Client: Which surface of the target does this minibinder cover? The target is the sensory transduction protein RegX3 from Actinomycetes, possibly just one domain of it, and the binder has 67 residues.

Target sequence: MDLLIVEDDRSLAEVLTTQLTRNGHTVTHVTRGSDALLRHAEADAVLLDLGLEDGDGFEVIRRMRQLGDTPIIVVTARGDERSTVLSLRLGADDYLIKPVRLRELIARIDVVARRTLAANERSERVLAGSLRIELAARRVLSGDSEIALTKTEFDLLAFLAQHLGAAVSREQILDTIWGDAFATKSRAFDVHLVALRQKLAGLATITTMRGYGYRLEA

Starting binder: SFHFLEQIELDEEEFILFAFVFARGHGLSKAELEAAADEYGRLREPDGELSPEARREFDRRLARYRP

This is the structural model for those sequences.
Amino acid sequence: MDLLIVEDDRSLAEVLTTQLTRNGHTVTHVTRGSDALLRHAEADAVLLDLGLEDGDGFEVIRRMRQLGDTPIIVVTARGDERSTVLSLRLGADDYLIKPVRLRELIARIDVVARRTLAANERSERVLAGSLRIELAARRVLSGDSEIALTKTEFDLLAFLAQHLGAAVSREQILDTIWGDAFATKSRAFDVHLVALRQKLAGLATITTMRGYGYRLEA
Amino acid sequence: SFHFLEQIELDEEEFILFAFVFARGHGLSKAELEAAADEYGRLREPDGELSPEARREFDRRLARYRP
């Protein structure tokens, strides 16, 4: 897969490039957010450090999300809750705090890339409440109005819609969306679920099954 | 230097592979490689050392190492 690393620490970028290349990826490295914005469309996923010298890493997330759906994994030393939540709300798909385990990073990249490569070609529609969910077109409509979702919000909704009216465990969701079979990164899921619920308010209901998971109501 | 060891966690095989590639590309000494192994061990455990298998592989590569 084609990976873009946005990291101004050249020695860290060197170890990531070496190890990701050994795992079958092609790596492009840039040190500036401006260069990342020029190159991200060519990549299958972006690894982004928020601590860039030339600018605001949050702005880079926002701009990339305006320009396309390339998956963004934030890997940064900034571990505060505010930075984490803001990154995910701006459209980052995942947020990893340094020091990060290389094997964990590789596994998350692989899951994100497989989702991209396994793009659903089915012309399947699901009706949930007043929503029309077009799985192949990746569109969500209420009447004539389209509801704008991030890639991760849509993937979450689509997974629940494929199991419409049935409970889906939290572990199944984490495994499918983030490849986290051990459920150790539930913060990203919680942020995206809250955002999705807000965007669907009054149109469809995602019910919490306490201690188990979630269900999209018909 | 090997400050990246504080930013990403490598297992022993990953560390050994990358340390020699990195040292060769930057012209580092054998002493600097030994210091990196010590730092790697300390970051993993307070009094940590490479496992015996990893230490043998590290020493084998170090004997052949040229900056």

Consultant: It covers one face of the target helix running from Ser11 to Arg22, along with nearby Asp9 and the stretch from Lys98 to Arg103. Target Leu12, Val15, Leu16 and Leu102 form a hydrophobic patch with polar and charged edges. The binder meets it with its first two helices and the loop between them. Every structure and binding change I describe is computed, and none is measured.

Client: Taking each step against the running best, what is your estimate for the binder swap L10E: does it strengthen, weaken or preserve binding?

Consultant: It weakens it, by this prediction. Leu10, in the binder's loop, rests against target Val15 and Leu102. With glutamate there, the binder cannot be placed reliably on the target. The likely cause is the cost of putting a charge against hydrophobic side chains. Leu10 stays.

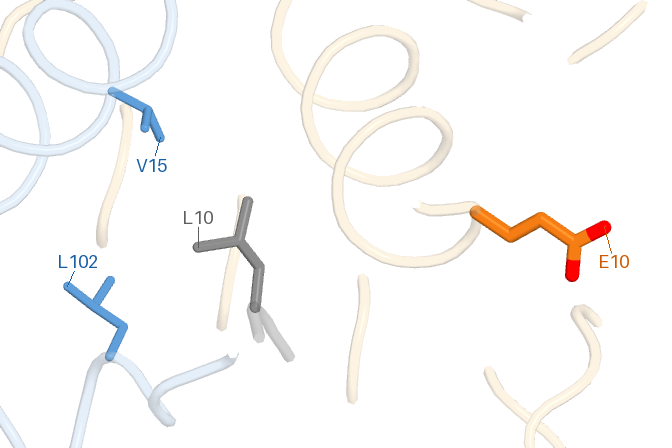
L10E laid onto the earlier design's pose near target Val15 and Leu102, with the old side chain gray, the new one orange and target residues blue. Here and below, any dashes link polar atoms that lie close in one sampled model; some don't hold up in repeat predictions, and the text doesn't count them.

Client: Does L17H make this a weaker binder?

Consultant: No, it is predicted to be a stronger one. Leu17, on the binder's second helix, lies against target Arg22, whereas histidine makes no consistent contact, so the contacts don't explain the gain. A more polar residue may simply suit this edge. His17 joins the running best.

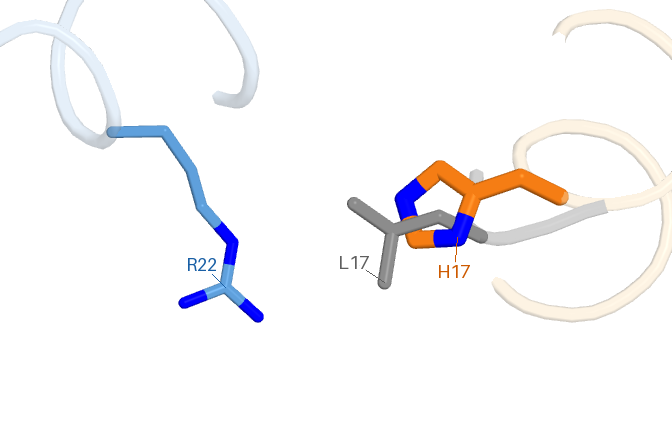
L17H beside target Arg22.

Client: With F18A, does the binder become less sticky toward the target?

Consultant: No, it is predicted to become far stickier. Phe18, on the binder's second helix, presses on target Val15, Thr18, Gln19 and Leu102, while alanine only grazes Val15 and Gln19. Binder Phe4 loses touch with target Ser11, but binder His17 gains a hydrogen bond to target Gln19, and binder Val21 reaches target Thr18. I infer that removing the ring lets the helix settle better. Ala18 is carried forward.

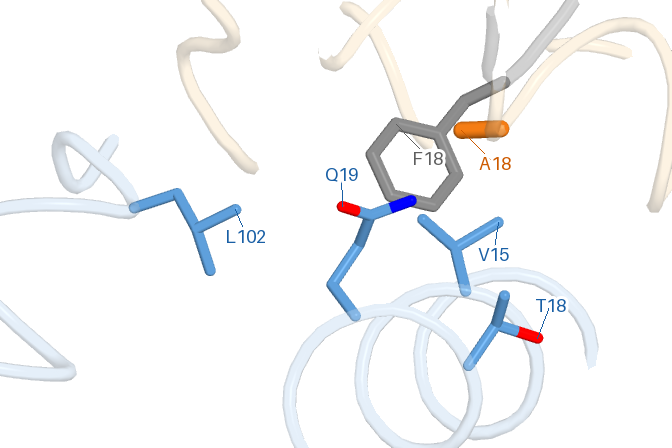
F18A with target Val15, Thr18, Gln19 and Leu102.

Client: Determine whether binding rises after F22Y.

Consultant: No, predicted binding stays about flat. From the binder's second helix, either ring lies against target Ser11 and Glu14, and the added hydroxyl appears to contribute little. Phe22 stays.

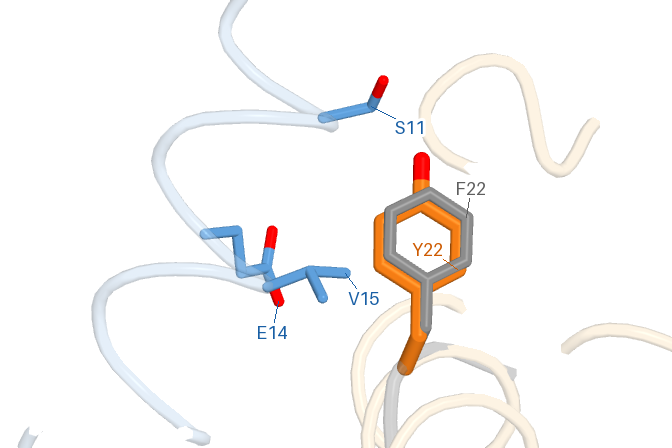
F22Y with target Ser11, Glu14 and Val15.

Client: What's the verdict on L10F?

Consultant: Neutral, with modelled binding about the same. In the running best, binder Leu10 touches target Leu102, and phenylalanine reaches Val15 as well. Binder Phe22 and His26 also gain packing against target Val15 and Glu14, respectively, without evident benefit. Given the glutamate result, position 10 seems to need hydrophobic character more than a particular size. Leu10 is kept.

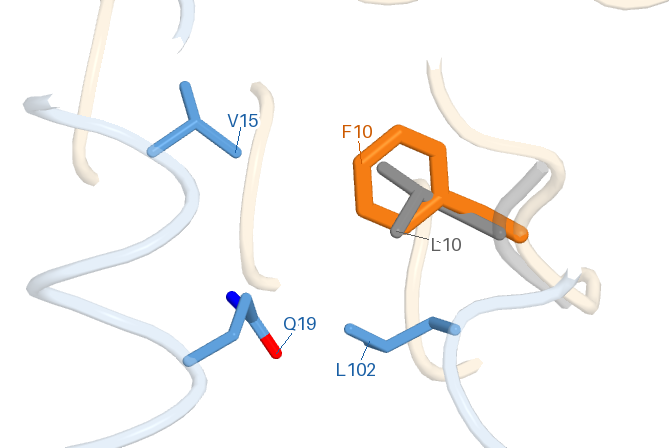
L10F with target Val15, Gln19 and Leu102.

Client: Would you estimate that A18Y strengthens, weakens or preserves binding?

Consultant: It weakens it greatly, by this prediction. Where binder Ala18 only brushes the surface, tyrosine contacts target Val15, Thr18, Gln19 and Leu102 and hydrogen-bonds to Gln19. Binder Phe4 and Gln7 also gain contacts with target Ser11 and Asp9, respectively. However, binder Gln7 loses its backbone hydrogen bond to target Val100, binder Ile8 leaves target Leu16, and binder Glu13 loses a salt bridge to target Arg22. A large ring here probably makes its own contacts at the expense of the overall fit. Ala18 stays.

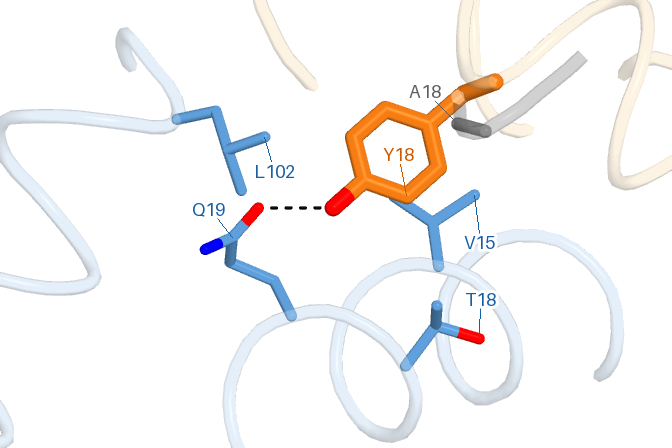
A18Y with target Val15, Thr18, Gln19 and Leu102.

Client: Is the binder weaker with F4Q?

Consultant: Yes, it is predicted to be far weaker. Phe4, on the binder's first helix, covers target Leu12 and Val15. Glutamine touches these and Ser11, but a polar amide is presumably a poor cover for hydrophobic residues. Binder His17 also loses its hydrogen bond to target Gln19. New hydrogen bonds, from binder His3 to target Asp9 and from binder Glu14 to target Gln19, do not compensate. Phe4 is retained.

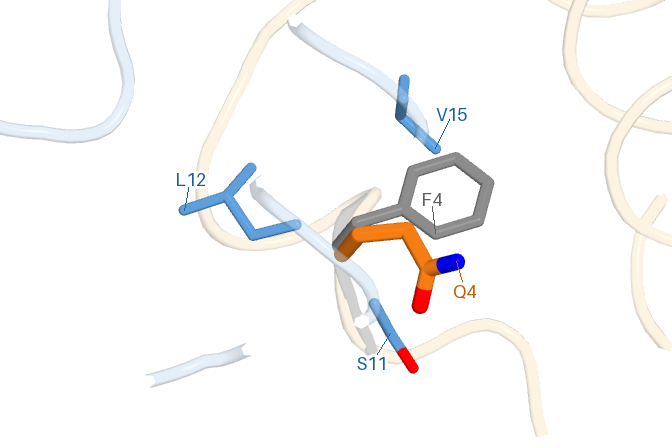
F4Q with target Ser11, Leu12 and Val15.

Client: Does the H17M variant become less sticky?

Consultant: Yes, less sticky, as modelled. Binder His17 hydrogen-bonds to target Gln19 and leans on Arg22. Methionine touches target Thr18 and Arg22 but does not replace that bond. The salt bridge from binder Glu13 to target Arg22 disappears, as does the contact of binder Val21 with target Thr18. Histidine has now outranked both leucine and methionine, which suggests this edge prefers a polar ring to a greasy chain. His17 stays.

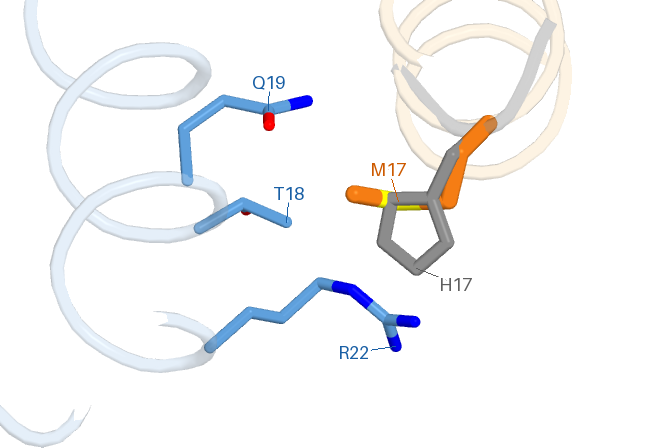
H17M with target Thr18, Gln19 and Arg22.

Client: Tell me whether binding rises after F4W/E6Q.

Consultant: Yes, computed binding rises. Both swaps are on the binder's first helix. Tryptophan keeps phenylalanine's contacts with target Leu12 and Val15 and extends to Ser11. Binder position 6 only skims target Pro99, whether as glutamate or glutamine. This step alone cannot divide the credit, and both swaps enter the running best.

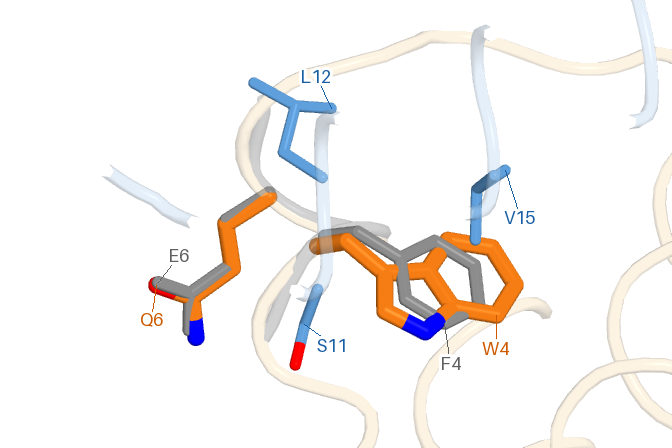
F4W/E6Q with target Ser11, Leu12 and Val15.

Client: What's the verdict on W4F?

Consultant: Unfavorable, with weaker predicted binding. Phenylalanine still covers target Leu12 and Val15 but gives up Ser11. Because binder Gln6 remains, this step isolates a benefit from tryptophan. Glutamine at position 4 also reaches Ser11, so the advantage probably lies in the broad aromatic surface more than in that one contact. Trp4 stays.

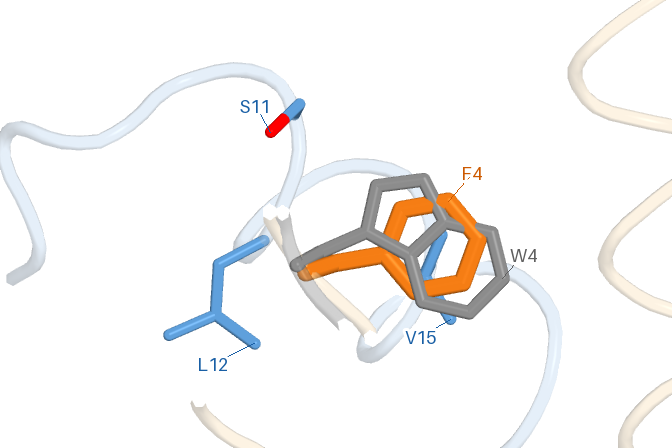
W4F with target Ser11, Leu12 and Val15.

Client: What is your best estimate for E9F: stronger, weaker or preserved binding?

Consultant: Roughly preserved, by this prediction. Glu9, in the binder's loop, lies against target Pro99 and Arg101 and forms a salt bridge with Arg101. Phenylalanine trades the bridge for added packing on target Val100. Both make backbone-to-backbone hydrogen bonds with target Val100 and Leu102, which may matter more here than the side chain does. Glu9 is kept.

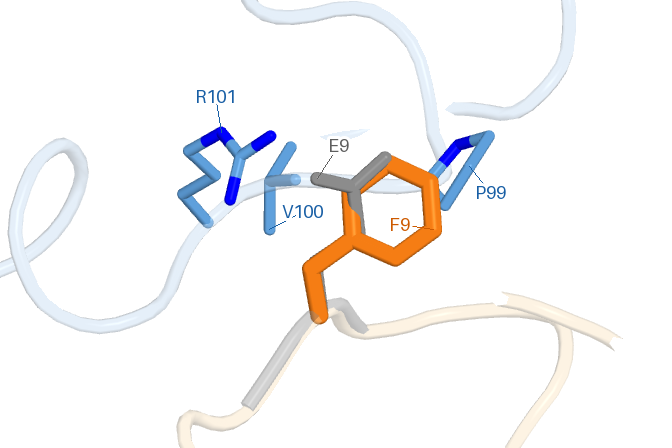
E9F with target Pro99, Val100 and Arg101.

Client: Does Q6T make it a weaker binder?

Consultant: No, expected binding is essentially unchanged. Glutamine and threonine each make only glancing contact with target Pro99, so this binder position seems to contribute little. Gln6 stays.

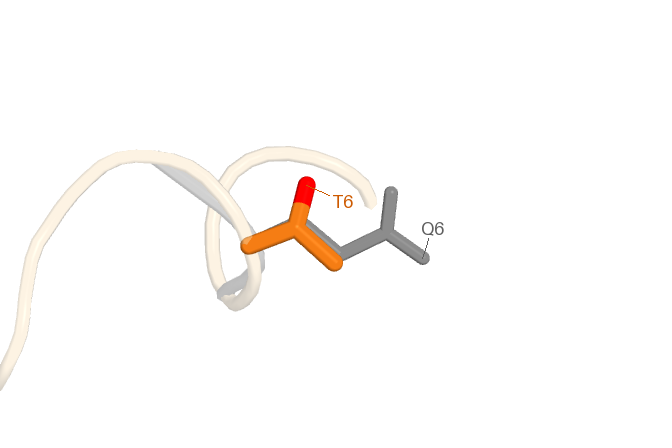
Q6T, with no target residue close enough to be drawn.

Client: With E13D/A18R, does the binder become less sticky?

Consultant: Yes, it is predicted to be far less sticky. In the running best, binder Glu13 pairs with target Arg22, and binder Ala18 sits lightly by target Val15 and Gln19. With both second-helix swaps, no dependable bound arrangement emerges. The shorter aspartate may fall short of Arg22, and arginine may crowd position 18 as the rings seem to, but their effects cannot be separated. Neither is kept.

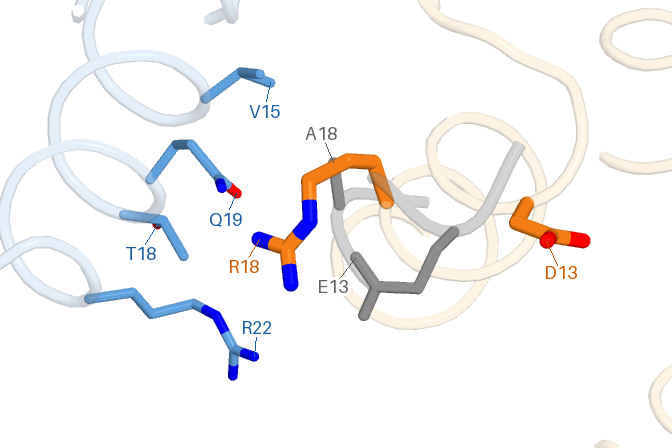
E13D/A18R with target Val15, Thr18, Gln19 and Arg22.

Client: Determine whether binding rises after Q7Y/R66S.

Consultant: No, it stays about level in the prediction. Gln7, on the binder's first helix, hydrogen-bonds to target Asp9 and Lys98. Tyrosine drops those bonds and lies against Lys98, keeping the contact with target Leu12 and the backbone bond to Val100. Binder His3 now touches target Asp9. Position 66, in a binder loop, has no lasting target contact either way. New packing may offset the lost bonds, and neither swap is adopted.

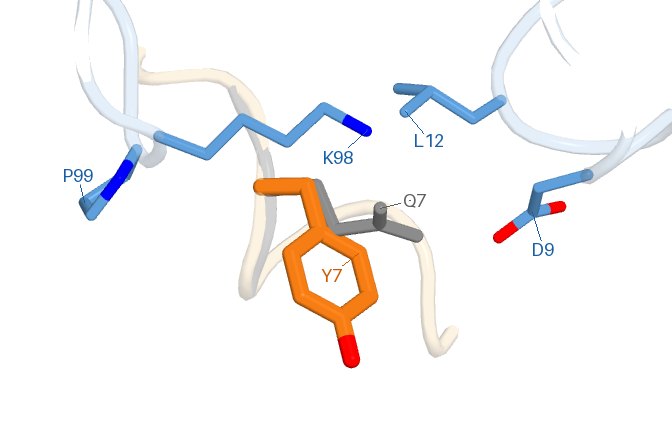
Q7Y with target Asp9, Leu12, Lys98 and Pro99.

Client: What's the verdict on E14W/F22P?

Consultant: Strongly unfavorable, with far weaker predicted binding. Binder Glu14 touches target Leu102, and tryptophan extends to Arg103 and Ile106 too. Proline loses the contacts that binder Phe22 makes with target Ser11 and Glu14. Lacking a backbone amide hydrogen, proline may also disrupt the second helix, where both swaps sit. Either swap could be responsible, and neither is carried forward.

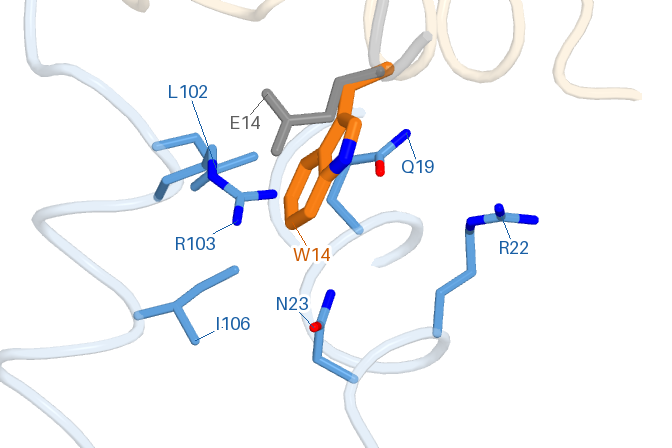
E14W with target Gln19, Arg22, Asn23, Leu102, Arg103 and Ile106.

Client: Which design comes out best overall?

Consultant: The one carrying F4W/E6Q/L17H/F18A. It is predicted to bind far better than the start, and its interface is modelled with confidence.

Its sequence: SFHWLQQIELDEEEFIHAAFVFARGHGLSKAELEAAADEYGRLREPDGELSPEARREFDRRLARYRP

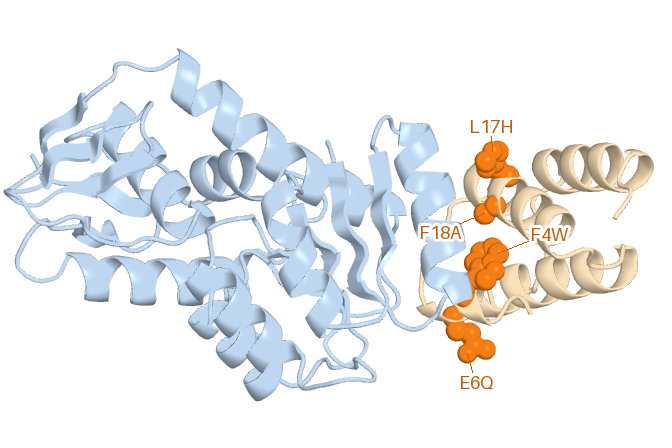
The whole final complex, with the target pale blue, the binder pale orange and the side chains that differ from the start as orange spheres.

Client: So what does this target want from a binder?

Consultant: The predictions favor hydrophobic cover for target Leu12, Val15, Leu16 and Leu102. The binder supplies it with a broad aromatic at position 4, where tryptophan is the best of those tried, with Ile8, which is never varied, and with leucine or phenylalanine at 10. Binder positions 7 and 9 hold the target backbone at Val100 and Leu102, and both tolerate an aromatic replacement that preserves those bonds.

On the binder's second helix, the predictions favor histidine at 17, facing target Gln19 and Arg22, and a small residue, alanine, at 18. Around them, binder Glu13, Val21, Phe22 and His26 meet target Arg22, Thr18, Ser11 and Glu14, though their individual worth is not isolated.

They argue against glutamine at binder position 4, a negative charge at 10, greasy chains at 17 and bulk at 18, and less certainly against proline in the second helix. Extra contacts alone are a poor guide: at position 18, the side chain that hardly reaches the target gives the best predicted binding.